# Side-chain substitutions in a nanobody against an ATP synthase subunit

The target is an ATP synthase F1 complex delta/epsilon subunit N-terminal domain-containing protein from a Candidatus Saccharibacteria bacterium: MAFGKKKAAVAPKEEAKPQKKEELKDEKGKPLMHVKVYAPFKNYFDEPAYSISAENHTGPFDILPRHHNFMTLMSACEMKIVAPTGDKTIRITRAVMHVKADQVVVFLDV

The starting binder is a nanobody (VHH) of 122 residues: QVQLQESGGGSVQAGGSLTLSCAASGYISDFNLVGWFRQAPGKENEGVAAILLFTGSKTYADSVKGRFTISRDNAKDTVYLRMNSLKPEDTAIYYCASRDISIDTSGRYRYWGQGTQVTVSS

Predicted structure:
């Protein structure tokens, strides 16, 4: 018996195959999400992370792994990413953040 | 499926102006980022200008800031690149490209036009 839970539930219909599917975790089992931060012609970050802190029109907010789908226009802030490779801060003037299926994509310079 | 078609290329003397158009057929959501890229002979492909349709936010390469303006026609699914004060260094094939930032996590522009030649003579 390979898993107690069958992955099929993960992406039953659309899944070509990449699953974050398996919930991303560090060596101690702490949850991770994959974070990507892009600008139109440059990539700034593409690594797993424990959390992101940022701001939008309602004020400060945090995104953690397993977050529901979420899309927001970010306000000017210092976006903080806590990651296994170390903490990173990226200054945001305006950006779009899209959270889906333990992936967080931040598109800068919007 | 999205198809992009560039037009407006041609030859012009240095100091002149041209306006390129990128017409889209098929559905393009407001979460599309539409960009112009160019490739000169012997050089790598480079990004020139981009506009995020959702916000109208614009980005330019340093080499064209102040001379080029990207814009869109809200009614016609068309993105424009107005090129002023053209220099011989601007000579290249110009490509329109797009990606949907709400669904595309790859960092790549997914759809590309066939290109239009711009030639700037001294």
């Amino acid at each position: 018996m390979a898993f107690g839970k069958k992955k099929a539930a993960v992406a039953p219909k659309e899944e070509a195959k990449p699953q974050k599917k398996e919930e991303l975790k560090d060596e101690k089992g702490k949850p991770l999400m994959h974070v990507k931060v892009y600008a139109p012609f440059k990539n700034y970050f593409d690594e797993p992370a424990y959390s992101i802190s940022a701001e939008n029109h309602t004020g400060p907010f945090d995104i953690l792994p397993r977050h529901h789908n979420f899309m927001t226009l970010m306000s000017a802030c210092e976006m903080k990413i806590v990651a296994p490779t170390g903490d990173k801060t990226i200054r945001i003037t305006r950006a779009v953040m899209h959270v889906k299926a333990d992936q967080v994509v931040v598109f800068l310079d919007v | 499926q999205v198809q992009l078609q560039e037009s407006g290329g041609g030859s012009v003397q240095a100091g002149g102006s041209l306006t390129l158009s990128c017409a889209a057929s098929g559905y393009i959501s407001d979460f599309n980022l539409v960009g112009w890229f160019r490739q000169a002979p012997g050089k790598e492909n480079e990004g020139v200008a981009a506009i995020l349709l959702f916000t109208g936010s614009k980005t330019y390469a340093d080499s064209v800031k102040g001379r080029f303006t990207i814009s869109r026609d809200n009614a016609k699914d068309t993105v424009y690149l107005r090129m002023n004060s053209l220099k011989p260094e601007d000579t290249a094939i110009y490509y329109c490209a797009s990606r949907d930032i709400s669904i595309d996590t790859s960092g790549r522009y997914r759809y590309w036009g066939q290109g239009t030649q711009v030639t700037v003579s001294s």

Numbering runs sequentially along each chain and follows no antibody scheme. At the site, the target's strands present nonpolar M71, L73, V96, V105 and F107 alongside the more polar K36, Y38, H98 and Q103. Its loops add P40, F41, R94 and the C-terminal D109 and V110.

In the starting complex, binder L33, F37, A50, T59 and Y109 gather around the target's P40–F41 loop. Binder L52, T55 and S57, in CDR2, meet the target's C-terminus, while F31 in CDR1 and I101, S102 and T105 in CDR3 lie against its strands.

All structures and binding effects described here, however plausible, are computed rather than measured. Each candidate is compared with the parent, the best design up to that point, and its substitutions are kept only if it does better.

1. F31M+G107S leaves predicted affinity about the same. The binder shifts, and methionine at 31 fails to keep the ring's contact with target M71. Serine at binder position 107 rests against target Y38, which glycine only grazed. The loss and the gain may offset each other.

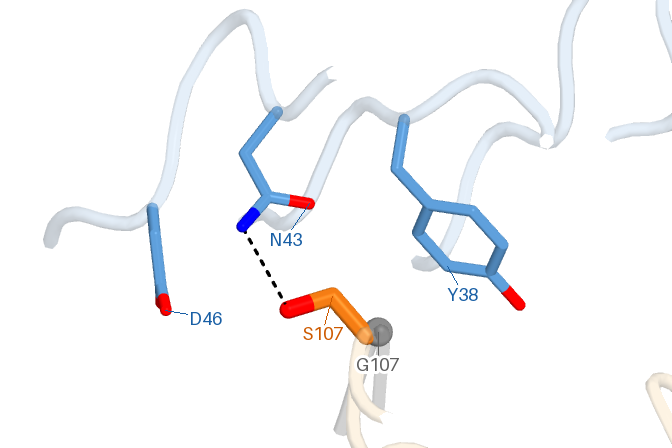
G107S near target Y38, N43 and D46, with the old binder laid onto the new pose, the old residue gray, the new one orange and the target's residues blue. Dashes in these pictures mark polar contacts in a single prediction; the text follows the consensus of the predictions, so the two can differ.

2. R99K+S106A is predicted to be harmless, though no help. In the parent, both CDR3 residues are marginal: R99 brushes target Y38 and F107, and S106 brushes Y38. Lysine preserves the charge and alanine removes only a hydroxyl, but the candidate's placement is too uncertain to give new contacts.

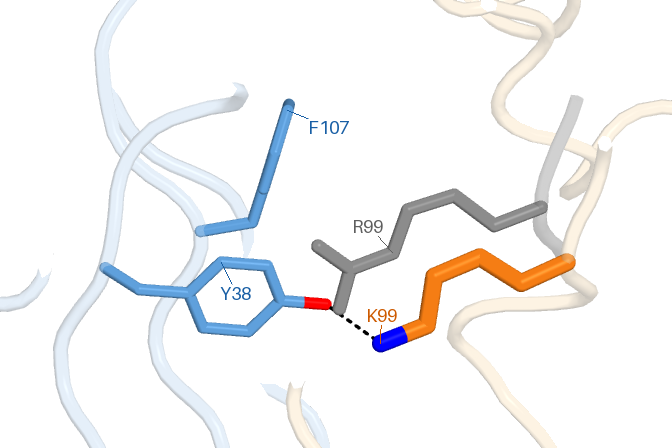
R99K beside target Y38 and F107.

3. With S57K+T59I, predicted affinity falls. The parent's S57 hydrogen-bonds to the backbone of target D109 and V110, and its T59 sits against target P40 and F41. No reliable pose emerges for the candidate. Both CDR2 hydroxyls are gone, and the long lysine may fit poorly beside the target's C-terminus.

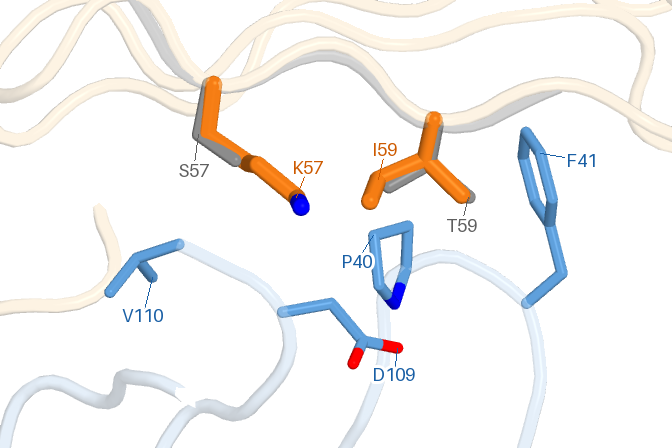
S57K and T59I, laid onto the parent's pose, with target P40, F41, D109 and V110.

4. S57D+S106A is predicted to be harmful. Aspartate at 57 would bring a negative charge near target D109 and the terminal carboxylate, where serine made hydrogen bonds. Since S106A is tolerated in candidate 2, suspicion falls on the aspartate, although there is no dependable model of the complex to confirm a repulsion.

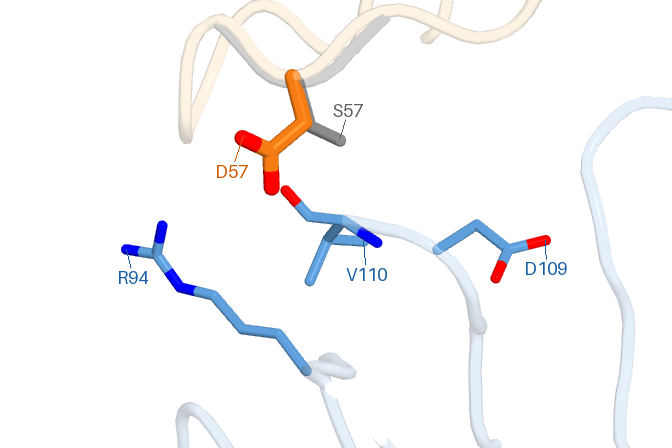
S57D, laid onto the parent's pose, near target R94, D109 and V110.

5. S102I+T105P makes little difference to predicted affinity. Isoleucine at 102 trades a backbone hydrogen bond to target H98 for packing against it, while proline at 105 retains the backbone bond to target K36 and the contact with V105. As the pose adjusts, binder F54 reaches target V96 and binder I101 bonds to target Y38, but binder Y109 loses its bond to target P40. The starting design remains the parent.

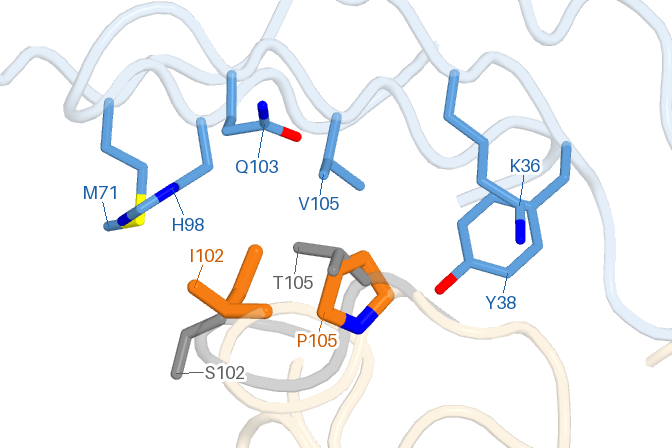
S102I and T105P among target K36, Y38, H98 and V105.

6. T59I alone is predicted to be neutral. Isoleucine keeps threonine's branched shape but lacks its hydroxyl. In a shifted pose it touches target P40 and no longer F41, and binder A50 parts from P40. In this parent, the rearrangement has no evident cost.

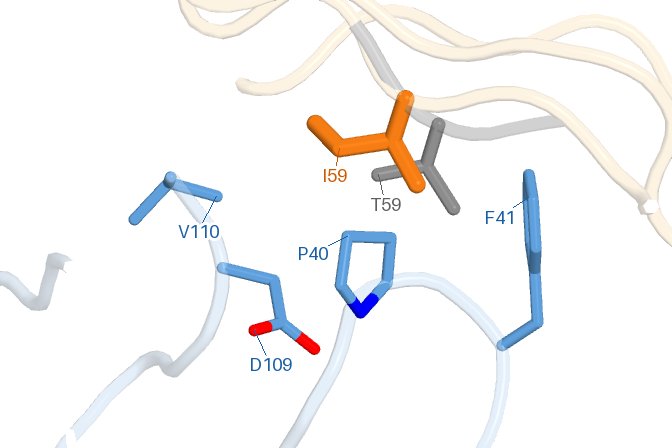
T59I with target P40, F41, D109 and V110.

7. With S102T+S106D, predicted affinity rises. Threonine at 102 packs against target H98 in place of serine's backbone bond. Position 106 moves from the edge of target Y38 to the edge of K36, where aspartate may benefit from the opposite charge. The new pose adds hydrogen bonds from binder I101 and T105 to target Y38 and K36, respectively, and brings binder F54 onto target V96. Neither substitution can be credited alone, and both pass into the new parent.

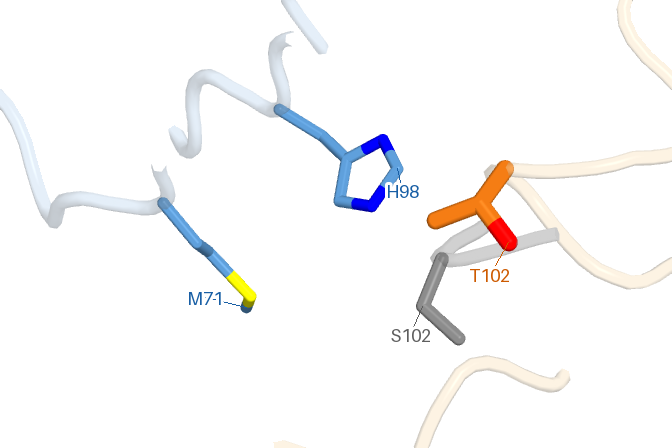
S102T beside target M71 and H98.

8. For A50E+R99G, predicted affinity is much lower. The parent's small A50 lies against target P40 and F41, and its R99 now leans on target Y38. Glutamate would press a charge against a nonpolar patch, while glycine would remove the side chain that meets Y38. Either could matter, and the candidate cannot be placed with confidence.

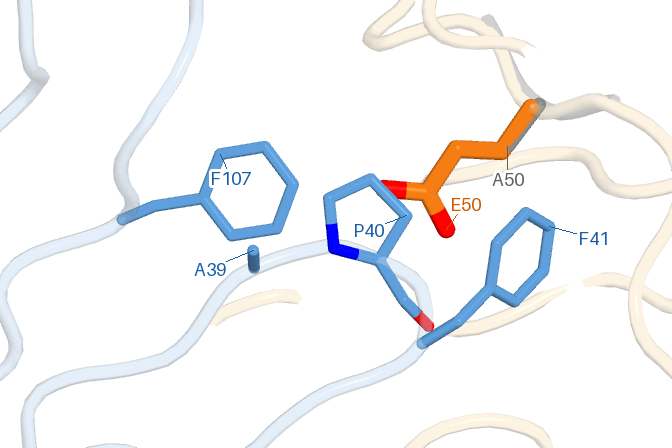
A50E, laid onto the parent's pose, with target A39, P40, F41 and F107.

9. S57M+T105L is predicted to be very harmful. In the parent, S57 contacts target V110, and T105 both hydrogen-bonds to target K36 and packs against K36 and V105. Longer, nonpolar side chains may overfill these close contacts, but the model settles on no pose that could show it.

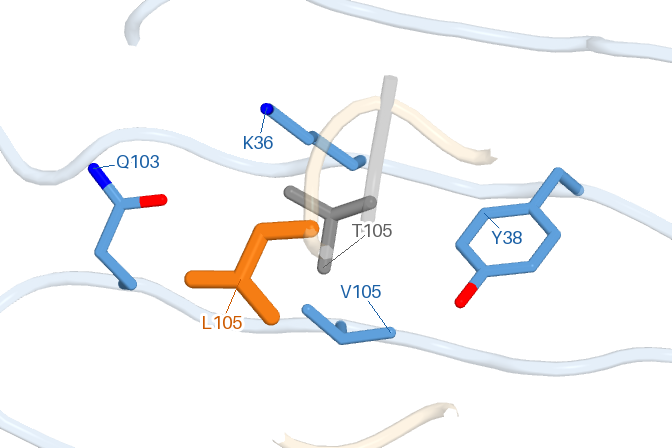
T105L, laid onto the parent's pose, near target K36, Y38, Q103 and V105.

10. T59I, now made in the parent carrying T102 and D106, causes predicted affinity to fall steeply. The threonine it replaces still lies on target P40 and F41, and the new binding mode is unresolved, so the contacts do not explain the contrast with candidate 6. Tolerance in one background need not carry over to another.

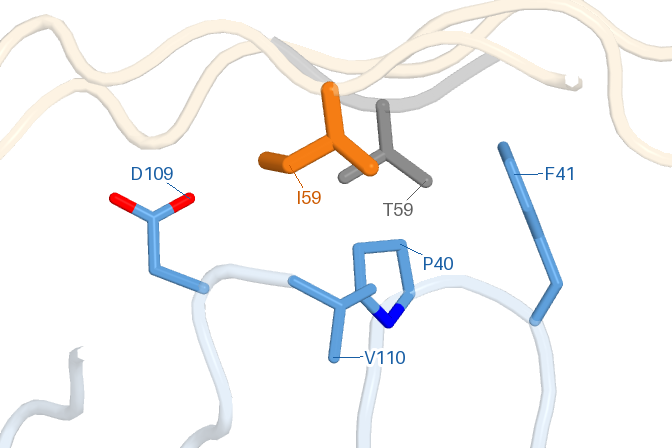
T59I in this candidate, with target P40, F41, D109 and V110.

11. With S57G, predicted affinity rises sharply. Serine packed against target V110, which glycine scarcely reaches. The binder resettles, however: its T55 and T59 hydrogen-bond to the backbone of target V110 and D109, respectively, and its F54 meets target L73. Binder L52 leaves target F107, while R99 loses its packing and I101 its bond with target Y38. Glycine's small size or backbone freedom probably lets CDR2 fit the target's C-terminus better. This candidate becomes the parent.

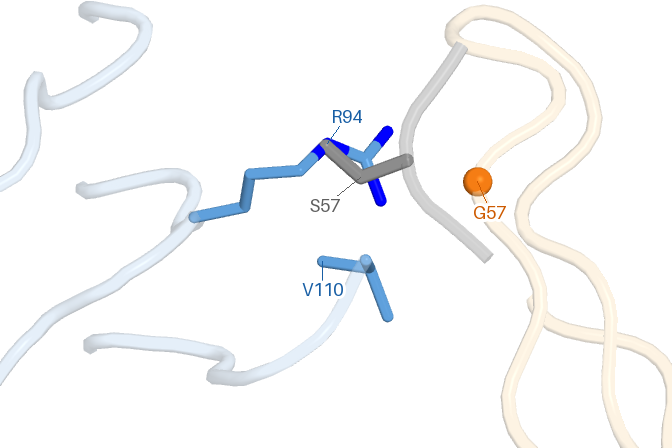
S57G near target R94 and V110.

12. D106G+Y109W lowers predicted affinity. Tryptophan at binder position 109 covers target P40 and F41 but gives up tyrosine's hydrogen bond to the P40 backbone. Position 106 stays peripheral and loses its charge. Elsewhere, bonds from binder T59 to target D109 and from binder T105 to target Y38 disappear, although binder I101 regains its bond to Y38. The added packing apparently does not repay the losses.

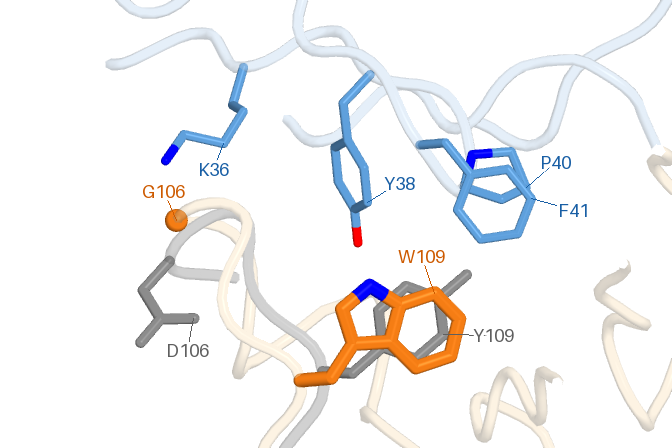
D106G and Y109W with target K36, Y38, P40 and F41.

13. For R99M+G107D, predicted affinity is lower. Methionine at 99 lies against target F107, as arginine does in the parent. Binder G107 skirted target Y38 and N43, whereas aspartate finds no lasting partner. Losing glycine's flexibility or making CDR3 more negative may be costly, but the contacts say little.

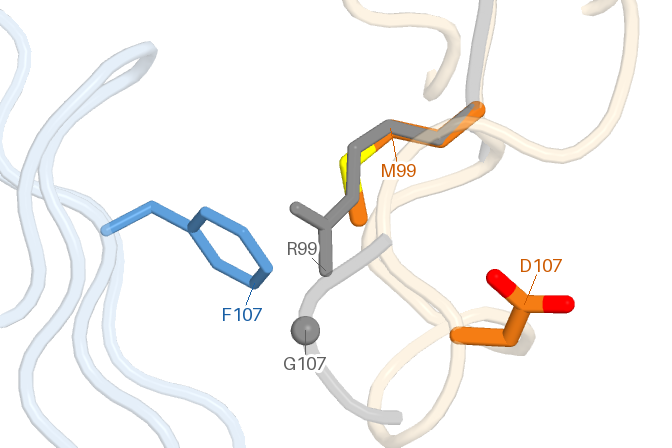
R99M and G107D with target F107, the old binder laid onto the new pose.

14. F54L+R99L is predicted to be helpful. Leucine at 99 keeps the contact with target F107 and offers that ring a compact, uncharged partner. Leucine at 54, however, abandons phenylalanine's packing on target M71, L73 and V96, so the contacts alone do not account for the gain. A better match at 99 is plausible but not isolated. Both substitutions are carried forward in the new parent.

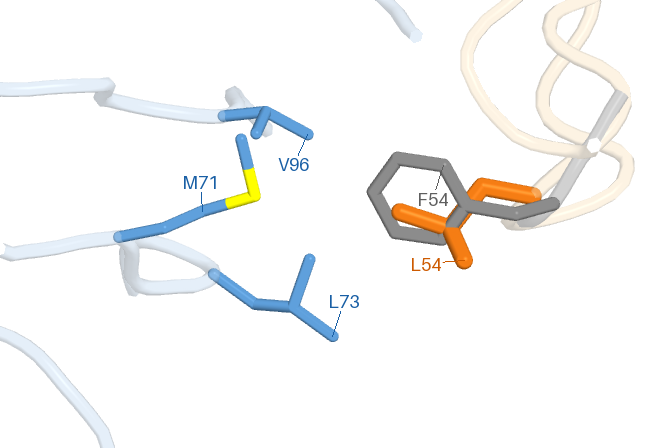
F54L with target M71, L73 and V96.

15. With L33W+G57L, predicted affinity falls a long way. Tryptophan at 33 still contacts target P40 and F107, and leucine at 57 presses on target R94 and D109, where glycine made only glancing contact with R94 and V110. The binder moves, and its L52 loses target V110. The extra bulk may hold CDR2 out of position, consistent with the benefit of glycine in candidate 11.

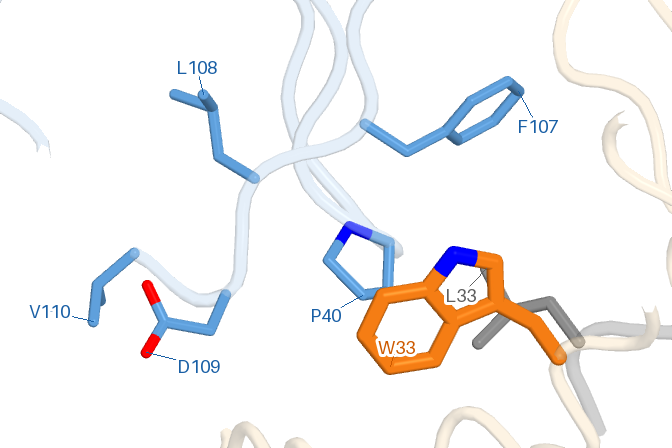
L33W among target P40, F107, L108, D109 and V110.

16. K58A+L99F gives lower predicted affinity. The bond from binder position 58 to target R94 survives, as it uses the binder's backbone, and phenylalanine at 99 meets target F107 just as leucine did. These unchanged partners leave the decline unexplained.

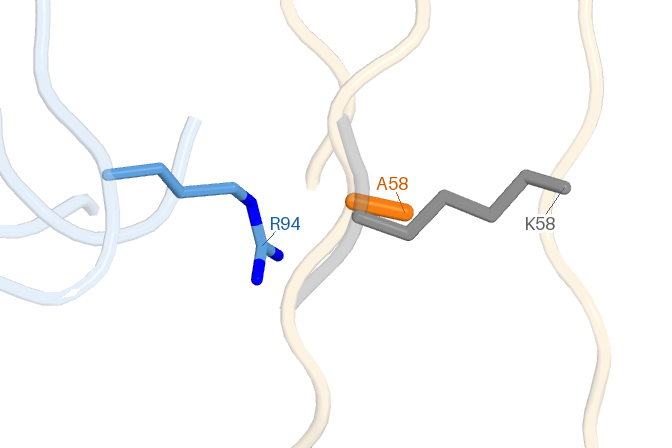
K58A beside target R94.

17. L33G on its own is predicted to be severely harmful. Leucine bridges target P40 and F107, and glycine holds neither. In the altered pose, binder T59 loses its bond to target D109, and binder T105 its backbone bonds to target K36 and Y38. New packing by binder L52 and I103 does not compensate. The CDR1 leucine thus appears to position the other two loops as well as supplying contacts of its own.

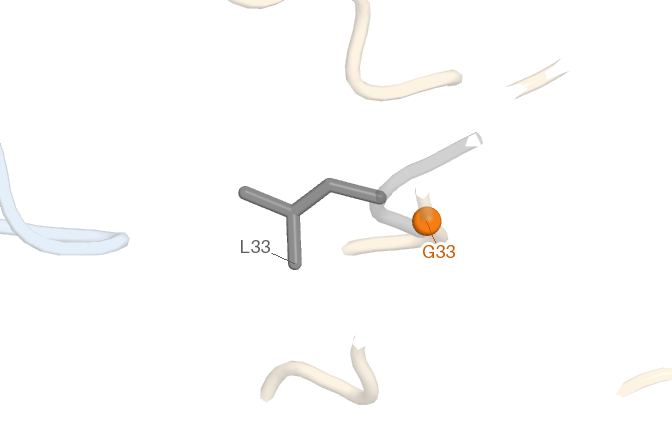
L33G, with the old binder laid onto the new pose and no target residue near enough to draw.

18. For F31L+T59Y, predicted affinity is far lower. Leucine at 31 maintains the contact with target M71. Tyrosine at 59 keeps target P40 but leaves F41 for F107 and V110, and bonds to the backbone of target L108 instead of D109. Binder F37 and A50 also lose target F41, and binder L52 loses target V110. The large ring is the likelier cause, perhaps by prising apart the cluster around F41.

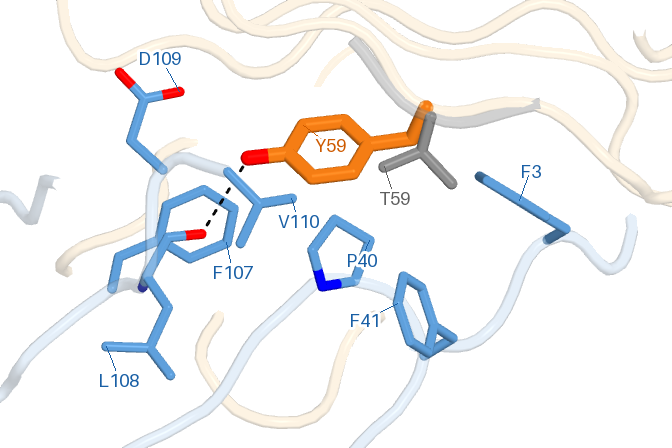
T59Y near target P40, F41, F107, L108, D109 and V110, the old binder laid onto the new pose.

19. T105N+Y109S brings a large fall in predicted affinity. Binder T105 made backbone bonds to target K36 and Y38 and rested on V105, whereas asparagine merely grazes K36. Serine at 109 loses both tyrosine's bond and its packing with target P40, presumably for lack of reach. The binder shifts, and its L33 and F37 pick up target F3 near the N-terminus. With two CDR3 attachments lost together, their shares cannot be separated.

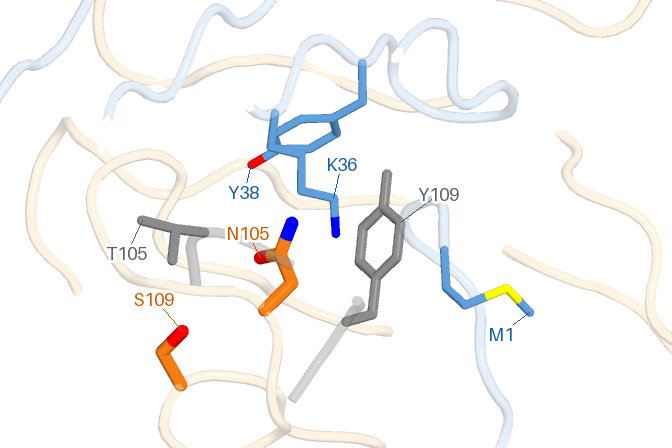
T105N and Y109S with target M1, K36 and Y38, the old binder laid onto the new pose.

The best design is candidate 14, which carries F54L+S57G+R99L+S102T+S106D. Its predicted affinity is far higher than that of the starting nanobody, and its interface is modelled with confidence.

Its sequence is: QVQLQESGGGSVQAGGSLTLSCAASGYISDFNLVGWFRQAPGKENEGVAAILLLTGGKTYADSVKGRFTISRDNAKDTVYLRMNSLKPEDTAIYYCASLDITIDTDGRYRYWGQGTQVTVSS

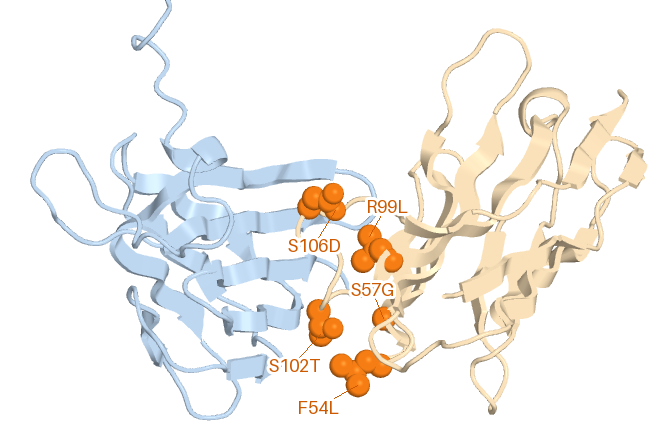
The whole final complex, with the target pale blue, the binder pale orange and the side chains that differ from the start as orange spheres.

Against this target, the predictions favor a close, largely nonpolar fit around target P40, F41 and F107. The binder supplies it with leucine at 33, phenylalanine at 37, a small alanine at 50, threonine at 59 and aliphatic side chains at 99 and 101. Binder T59 and Y109 combine packing with hydrogen bonds to the target backbone. Beside the target's C-terminus, glycine is favored at binder position 57, with L52 on target V110 and the backbone of K58 bonded to target R94. Along the strands, the favored CDR3 sets T102 against target H98 and T105 against target V105, while the backbone of T105 and D106 bonds to the strand bearing target K36 and Y38.

Single substitutions argue most clearly for keeping L33, G57 and, once T102 and D106 are present, T59. Paired substitutions argue more tentatively against a charge at binder position 50 or 107, a long or charged side chain at 57, aromatic rings at 33, 59 or 99, and replacing Y109. More contact at one residue is a poor guide here: the predictions favor side chains that leave their neighbours' packing and hydrogen bonds room to form.